# Changing a nanobody against GlcNAc-PI de-N-acetylase

The target is GlcNAc-PI de-N-acetylase from Chloroflexota: MNETYIPQCAVLIYAHPDDIEFSAGGTAAKWAQNGSQVFFVIITDGNVGSHEEGMTADRLIETRRNEQRAAAEIIGAKECIFLGYHDGLLQPTLELRKELVRLIRRYKPNVVVCGDPTNFFPSETRINHPDHRAAATAALDATFPAAEMPLLYPDMEAEGLTPHKVNYVYVSNPTDEANFYVDTSDSIDYKIQALRKHSSQLGDWDPEEPIKAWNRDTGKKVGFQYAERFLRITLKEPEIESEAGQANE

The starting nanobody, numbered sequentially along its chain: QVQLQESGGGLVQAGGSLRLSCAASGSNFVILKTGWYRQAPGKEREQVAGIKHDGKTNYADSVKGRFTISRDNDTVYLQMNSLKPEDTAVYYCAAEGLLDIMSIEIRDYWGQGTQVTVSS

Here is the predicted structure of the unmutated complex.
């Protein structure tokens, strides 16, 4: 249930600023360190998140975008894309799906990373945020079948945004048991430093001990010091290298 | 759904030893740290020893050199040597559990306590 796989390109699609760092920051950093082109898609503006007294929604948007860009720089991501949907009110609309299809066809990722839209109850004391579920639904629907369908969006074809089939979807925090582990032992420090950039949300709380504890516990199951885990869905196997295949061309 | 169960308390002569156990059960949580606390009649509860998720330990000055905290999987132990009458107390296991990393949901869990009595 764990493999060494470094995608050429990955797109991570999540609802709010900081979601990526919590869910897959070690994996994203590992991929970037190993030459992957990594892109962050943040669907909402984060304007009703945690804040100091006197903070306005508009100032919080600007603050959280700057924090996300700083975190992405630590990770080594190539770009942060902000879609500007209203925090707290996200729905998995056809408009959102189409925007995500544009991004998938533009960047042509081998991997899409997102949450699990079916995970309503992550703990005995929590209901999963509706924006998380909406973002995950839209990301999955955009990936399959919409990104692969040549006739669905004729305007995209005219723009040169041709159909694209993703190899894998990595689903974080899945309802079903995770089947795939990423060794983040050499990247967890990047995850922690990136999380620290989200000052407006963390305040005085430091992520190091909780993140290390969580990822250490995950890593024990597969013999890594630290790991992140996913449900990995295979839509298309990557091309298999052949030692002798080139000789018969 | 997280539960802590202590065992190993009892009566012992001064200079003797006891080994307390704290077994954690439940699912969907990660322990950040586990501690042993004690409370003698009429006194405030005090931490005796702690162990963090990375194995680092700490001890109250009154027990350093006599008590050892350790962990084996889901069970935390307190080995108590060279016991003194002033070690007489109810000993509690407590854990700080992380329930969700996305929202940084942390809760404290306590066992019911086990009596340790050290006679002269």
């Amino acid at each position: 249930m764990n493999e060494t796989y470094i995608p050429q390109c990955a797109v991570l699609i999540y609802a709010h600023p900081d979601d990526i760092e919590f869910s897959a920051g070690g994996t994203a950093a590992k991929w970037a360190q190993n030459g992957s082109q990594v892109f962050f898609v943040i669907i909402t503006d984060g304007n009703v998140g945690s804040h100091e007294e006197g903070m306005t929604a508009d100032r919080l948007i600007e603050t959280r975008r700057n924090e996300q860009r700083a975190a992405a720089e630590i990770i080594g991501a190539k770009e942060c894309i902000f879609l500007g949907y209203h925090d707290g009110l996200l729905q998995p609309t056809l408009e959102l799906r189409k925007e995500l299809v544009r991004l998938i066809r533009r960047y042509k990722p081998n991997v899409v990373v997102c949450g699990d839209p079916t995970n309503f109850f992550p703990s005995e004391t929590r209901i999963n945020h509706p924006d998380h579920r909406a973002a995950a639904t839209a990301a999955l629907d955009a990936t399959f079948p919409a990104a692969e369908m040549p006739l669905l969006y004729p305007d995209m074809e005219a723009e040169g945004l041709t159909p694209h089939k993703v190899n894998y979807v990595y689903v974080s925090n899945p309802t079903d048991e995770a089947n795939f582990y990423v060794d983040t032992s050499d990247s967890i420090d990047y995850k922690i430093q990136a999380l620290r950039k989200h000052s407006s949300q963390l305040g005085d709380w430091d992520p190091e001990e909780p993140i290390k504890a969580w990822n250490r516990d995950t890593g024990k199951k597969v013999g890594f010091q630290y790991a992140e885990r996913f449900l990995r869905i295979t839509l298309k196997e990557p091309e298999i290298e052949s030692e002798a295949g080139q000789a018969n061309e | 759904q997280v539960q802590l169960q202590e065992s190993g308390g009892g009566l012992v002569q001064a200079g003797g030893s006891l080994r307390l156990s704290c077994a954690a059960s439940g699912s969907n949580f990660v322990i950040l740290k586990t501690g042993w606390y004690r409370q003698a009649p009429g006194k405030e509860r005090e931490q005796v020893a702690g162990i963090k998720h990375d194995g680092k330990t700490n001890y109250a000055d009154s027990v350093k050199g006599r008590f050892t905290i350790s962990r084996d999987n889901d069970t935390v132990y307190l080995q108590m040597n060279s016991l003194k009458p002033e070690d007489t107390a109810v000993y509690y296991c407590a854990a700080e559990g992380l329930l969700d990393i996305m929202s940084i949901e942390i809760r404290d869990y306590w066992g019911q306590g086990t009596q340790v009595t050290v006679s002269s």

Every structure and every effect on binding here is a computational prediction, not a measurement.

## I to A at position 101, R to S at position 107

Predicted affinity falls sharply from that of the parent, the best design so far. In the binder's CDR3, I101 rests against the target's P210, I211 and W214, while R107 only grazes target T125. The mutant cannot be placed reliably. Losing hydrophobic bulk at 101 is the likelier cause, though the changes come together.

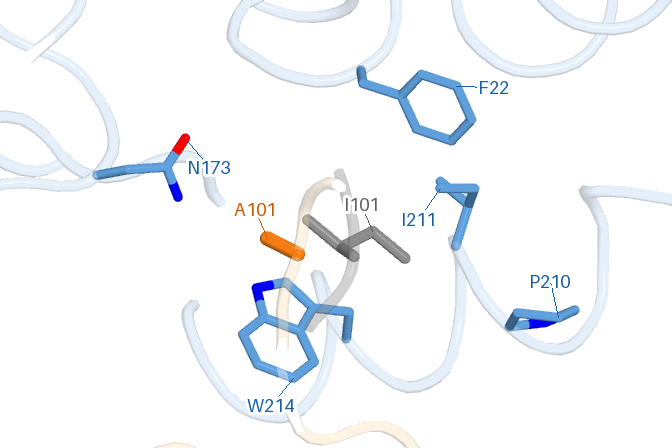
I to A at position 101 near target P210, I211 and W214, with the old side chain gray, the new orange and target residues blue. Only one of the repeated predictions is pictured each time, with dashes for its possible hydrogen bonds; the text follows the consensus of the predictions, so the two can differ.

## L to M at position 32, D to F at position 100

With these changes, the binder is predicted to fall far short of the parent. L32 in CDR1 only brushes the target's E209, P210 and A213, but D100 in CDR3 forms a salt bridge with target R126. Phenylalanine cannot supply that charge, which may be why no convincing binding mode emerges.

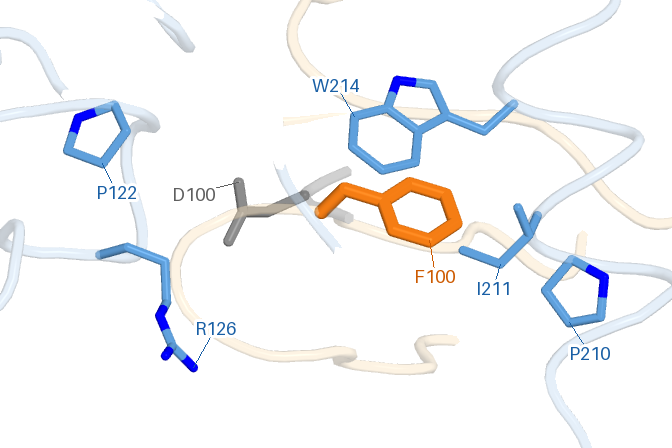
D to F at position 100 near target P122 and R126.

## L to I at position 98, I to P at position 104

Modelled binding improves, and this mutant becomes the parent. In CDR3, I98 covers the target's P210 and W214 as leucine did, while P104 keeps target W205 but lets go of F22. The binder's L32 settles against target A213, and its E105 loses hydrogen bonds to target S123 and T125. The contacts hardly explain the gain; proline and a beta-branched side chain may stiffen the loop in a useful shape.

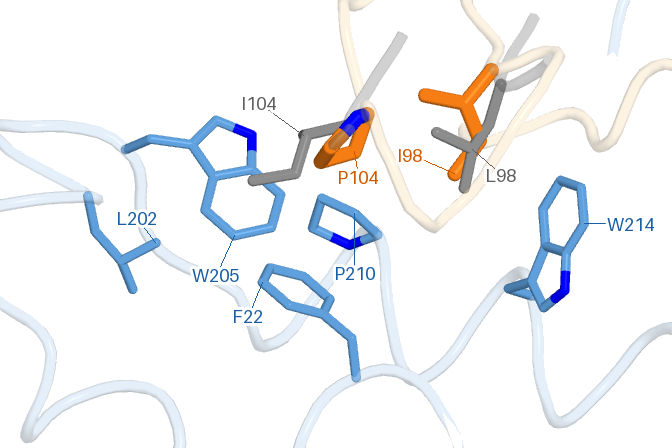
L to I at position 98 and I to P at position 104, with target F22, W205, P210 and W214.

## E to L at position 96, G to V at position 97

These changes are predicted to benefit binding, and both are carried forward. Neither CDR3 position touches the target steadily, before or after. Elsewhere, the binder's L32 shifts from target A213 to E209, its M102 gains contact with target S23, and its S103 gains a hydrogen bond to target R126. I suspect the hydrophobic pair supports the base of the loop.

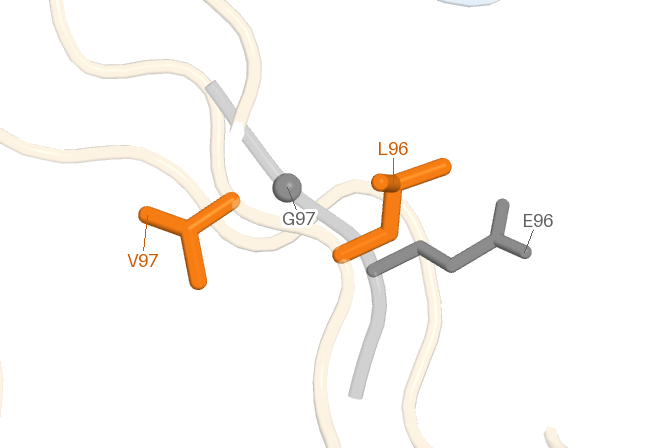
E to L at position 96 and G to V at position 97, with no target residue close enough to draw.

## I to L at position 98, P to I at position 104

Predicted binding goes down steeply, so the parent stays. This reverts both positions while keeping L96 and V97. The binder's L98 still meets target P210 and W214, and I104 reaches target F22 as well as W205. However, binder L32 loses target E209 and P210, binder I106 loses P210, and framework R71 approaches the like-charged target K220. The pair seems to matter for how the whole binder sits.

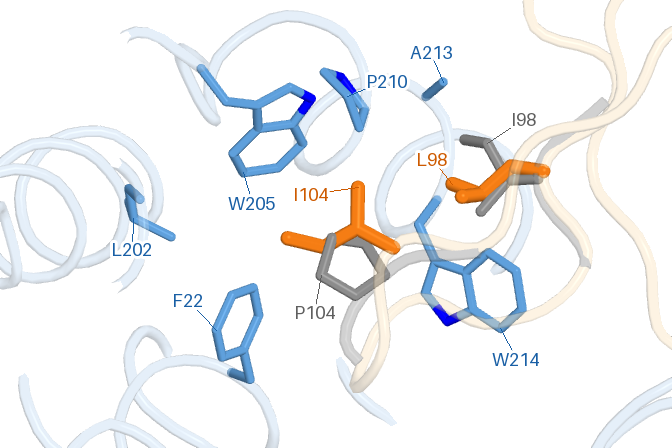
I to L at position 98 and P to I at position 104, with target F22, W205, P210 and W214.

## H to W at position 53, E to D at position 105

This mutant is predicted to bind tighter, and it becomes the parent. In CDR2, H53 hydrogen-bonds to the target's E209 and R216 and lies against K212 and A213. Tryptophan keeps the E209 bond and spreads over K212, A213 and R216, a helical surface that plausibly suits a broad ring. In CDR3, E105 bonds to target S123 and T125 in the parent; the shorter D105 keeps only the T125 bond and still leans on R126. Binder S103 now bonds to target R126 through the backbone. Either change could be responsible.

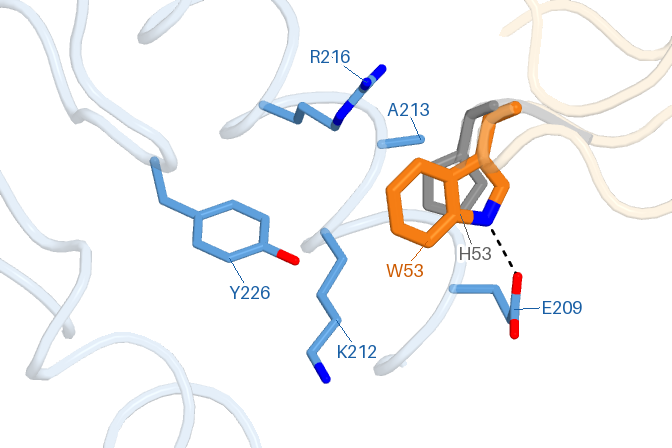
H to W at position 53 beside target E209, K212, A213 and R216.

## K to S at position 52, P to G at position 104

Predicted affinity diminishes, and neither change is kept. K52 in CDR2 forms a salt bridge with the target's E209. In this parent, P104 touches target F22 and W205 and makes a backbone hydrogen bond to R126. Neither replacement holds a steady contact, and binder S103 loses its own R126 bond. Lost charge pairing and a floppier loop could both contribute.

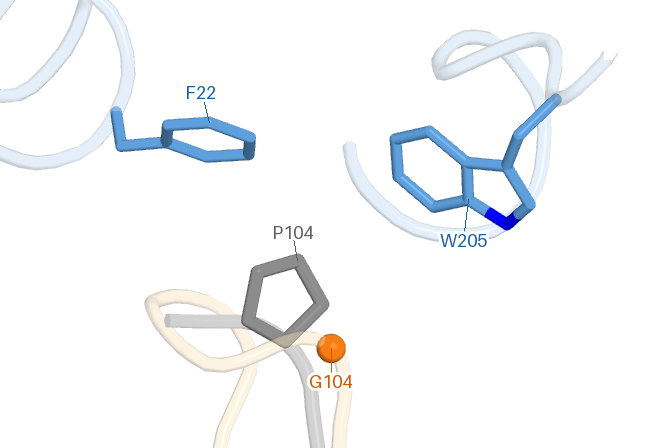
P to G at position 104 near target F22 and W205.

## W to E at position 53, I to L at position 98

With these in place, the binder is expected to underperform the parent. E53 gains a salt bridge to the target's R216 and keeps A213, but gives up the E209 bond and the K212 contact. L98 retains target P210 and W214, yet binder L32 and I106 lose the same contacts as in the earlier L98 mutant. That repetition suggests leucine here unsettles its neighbours.

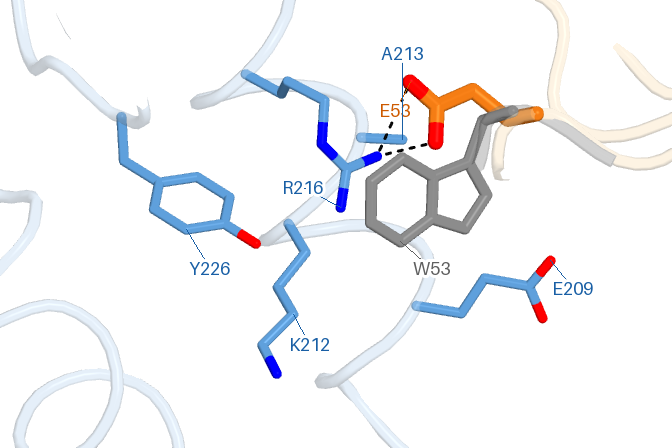
W to E at position 53 beside target E209, K212, A213 and R216.

## I to L at position 101, D to N at position 105

Modelled binding deteriorates relative to the parent. L101 meets the same target residues as isoleucine: P210, I211 and W214. N105 keeps the bond to target T125 but leaves R126, perhaps for want of a negative charge. Binder M102 also trades target S23 and N173 for D19, and binder L32 loses target P210, so even conservative changes appear to disturb the fit.

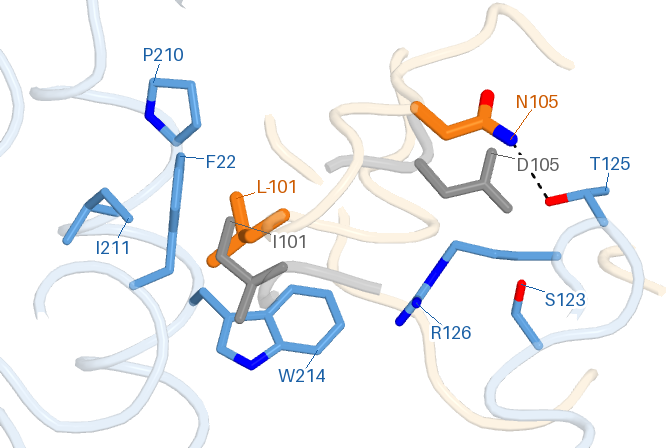
I to L at position 101 and D to N at position 105, with target T125, R126, P210, I211 and W214.

## W to R at position 53, P to M at position 104

These changes are predicted to be strongly detrimental. R53 gives up tryptophan's contacts and sits near the target's K220, where like charges should repel. M104 touches target F22, L202 and W205, but the backbone bonds from binder positions 103 and 104 to target R126 disappear. The added hydrophobic contact apparently does not compensate.

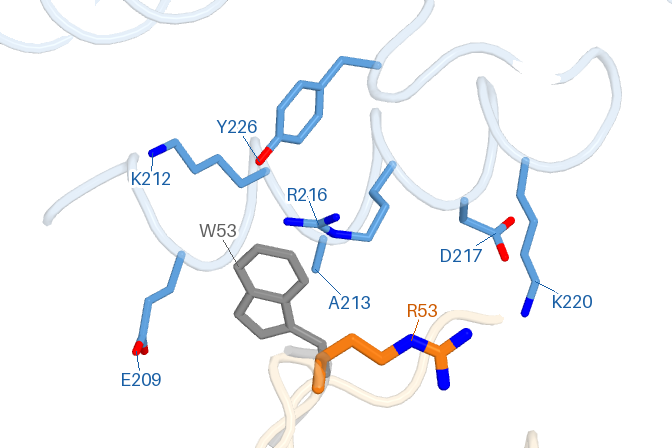
W to R at position 53 near target E209, R216 and K220.

## W to N at position 53, Y to S at position 109

Predicted binding drops far below the parent's. N53 touches the target's A213 and hydrogen-bonds to R216, but loses E209 and K212; it probably covers too little of the helix. Binder position 109 has no steady target contact with either side chain, so any effect there is presumably indirect.

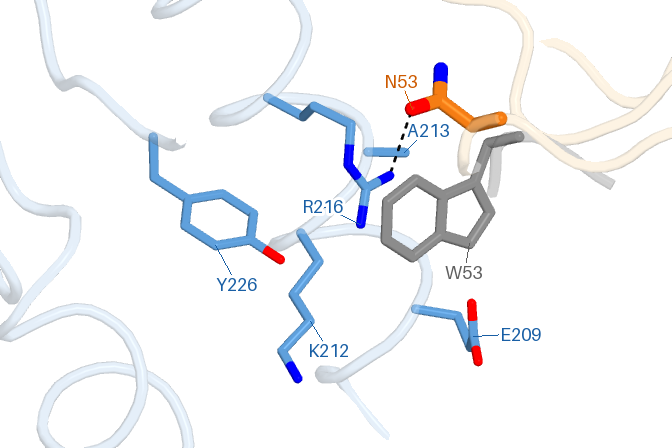
W to N at position 53 beside target E209, K212, A213 and R216.

## V to I at position 30, I to V at position 98

This mutant is predicted to bind more weakly than the parent. In CDR1, I30 lies on the target's A213, W214 and D217, just as valine does. V98 keeps target W214 but no longer reaches P210, and binder L32 loses target E209. Branching alone may not suffice at 98 without isoleucine's length.

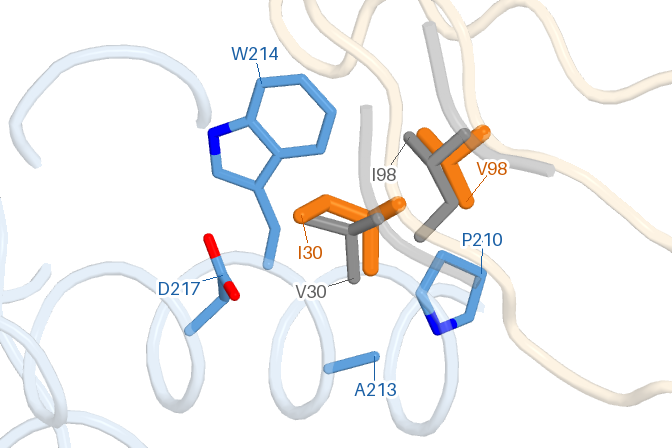
V to I at position 30 and I to V at position 98, with target P210, A213, W214 and D217.

## D to P at position 105, Y to P at position 109

Predicted affinity is greatly diminished. P105 loses aspartate's hold on the target's T125 and R126, and position 109 remains out of contact. Further away, binder L32 and W53 lose target E209, and binder M102 loses target S23. These prolines may force CDR3 into an unsuitable shape.

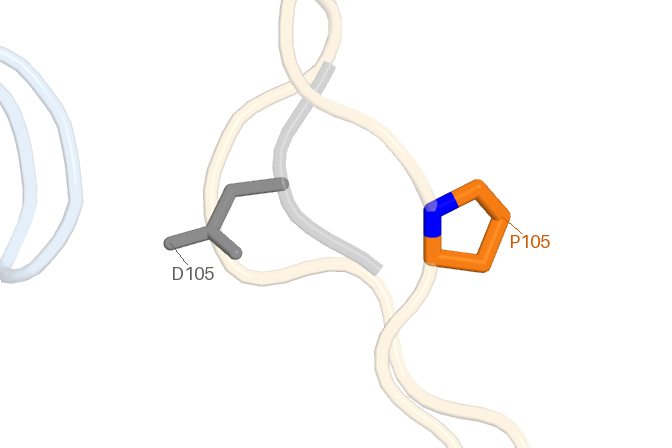
D to P at position 105, with the old binder laid onto the new pose and no target residue close enough to draw.

## V to P at position 30, Y to F at position 109

With these changes, the binder is predicted to trail the parent badly. P30 keeps valine's contacts with the target's A213, W214 and D217, and F109, like tyrosine, makes no steady contact. Elsewhere, binder I98 loses target W214, L32 loses target E209 and M102 loses target N173, although D100 and I101 pick up target R126 and W205. The changed residues' own contacts do not explain the drop; altered loop shape might.

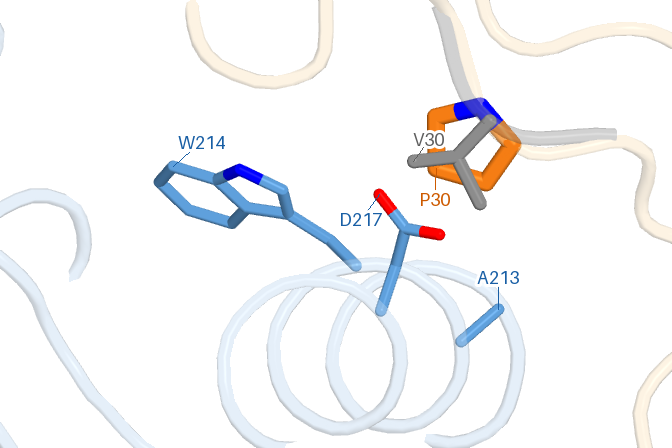
V to P at position 30 near target A213, W214 and D217.

## The best design and what the target wants

The best design carries W53, L96, V97, I98, P104 and D105. It is predicted to bind far better than the start, with a confidently modelled interface.

Its sequence: QVQLQESGGGLVQAGGSLRLSCAASGSNFVILKTGWYRQAPGKEREQVAGIKWDGKTNYADSVKGRFTISRDNDTVYLQMNSLKPEDTAVYYCAALVILDIMSPDIRDYWGQGTQVTVSS

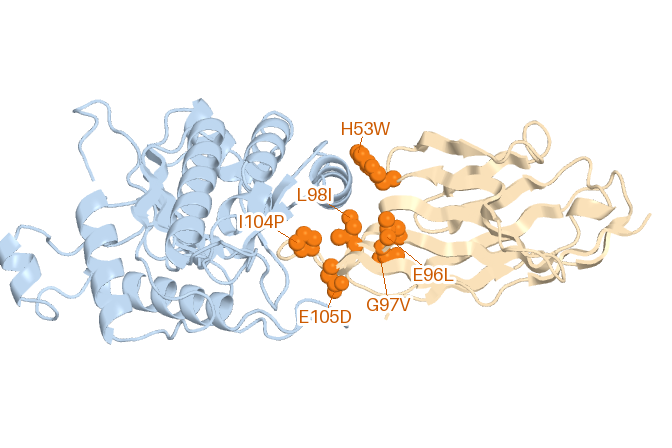
The final complex, with the target pale blue, the binder pale orange and side chains that differ from the start as orange spheres.

The predictions favor hydrophobic cover on the target's helix around P210, A213 and W214, supplied by binder V30, L32 and isoleucines at 98 and 101. Along the same helix, they favor lysine at 52 to pair with target E209, and at 53 a broad aromatic that can also donate a hydrogen bond to E209.

In CDR3, they favor M102 and a compact, rigid P104 against the target's F22, with P104 and I106 on W205. Aspartate at 105 suits target T125 and R126, and L96 and V97 appear to help indirectly.

The predictions argue against shrinking 98 or 101, swapping either for leucine, putting charged or small polar residues at 53, or introducing proline at 30 or 105. Y109 is best left alone, since every mutant altering it fares far worse in the models. Because all changes come in pairs, these preferences for individual positions remain inferences.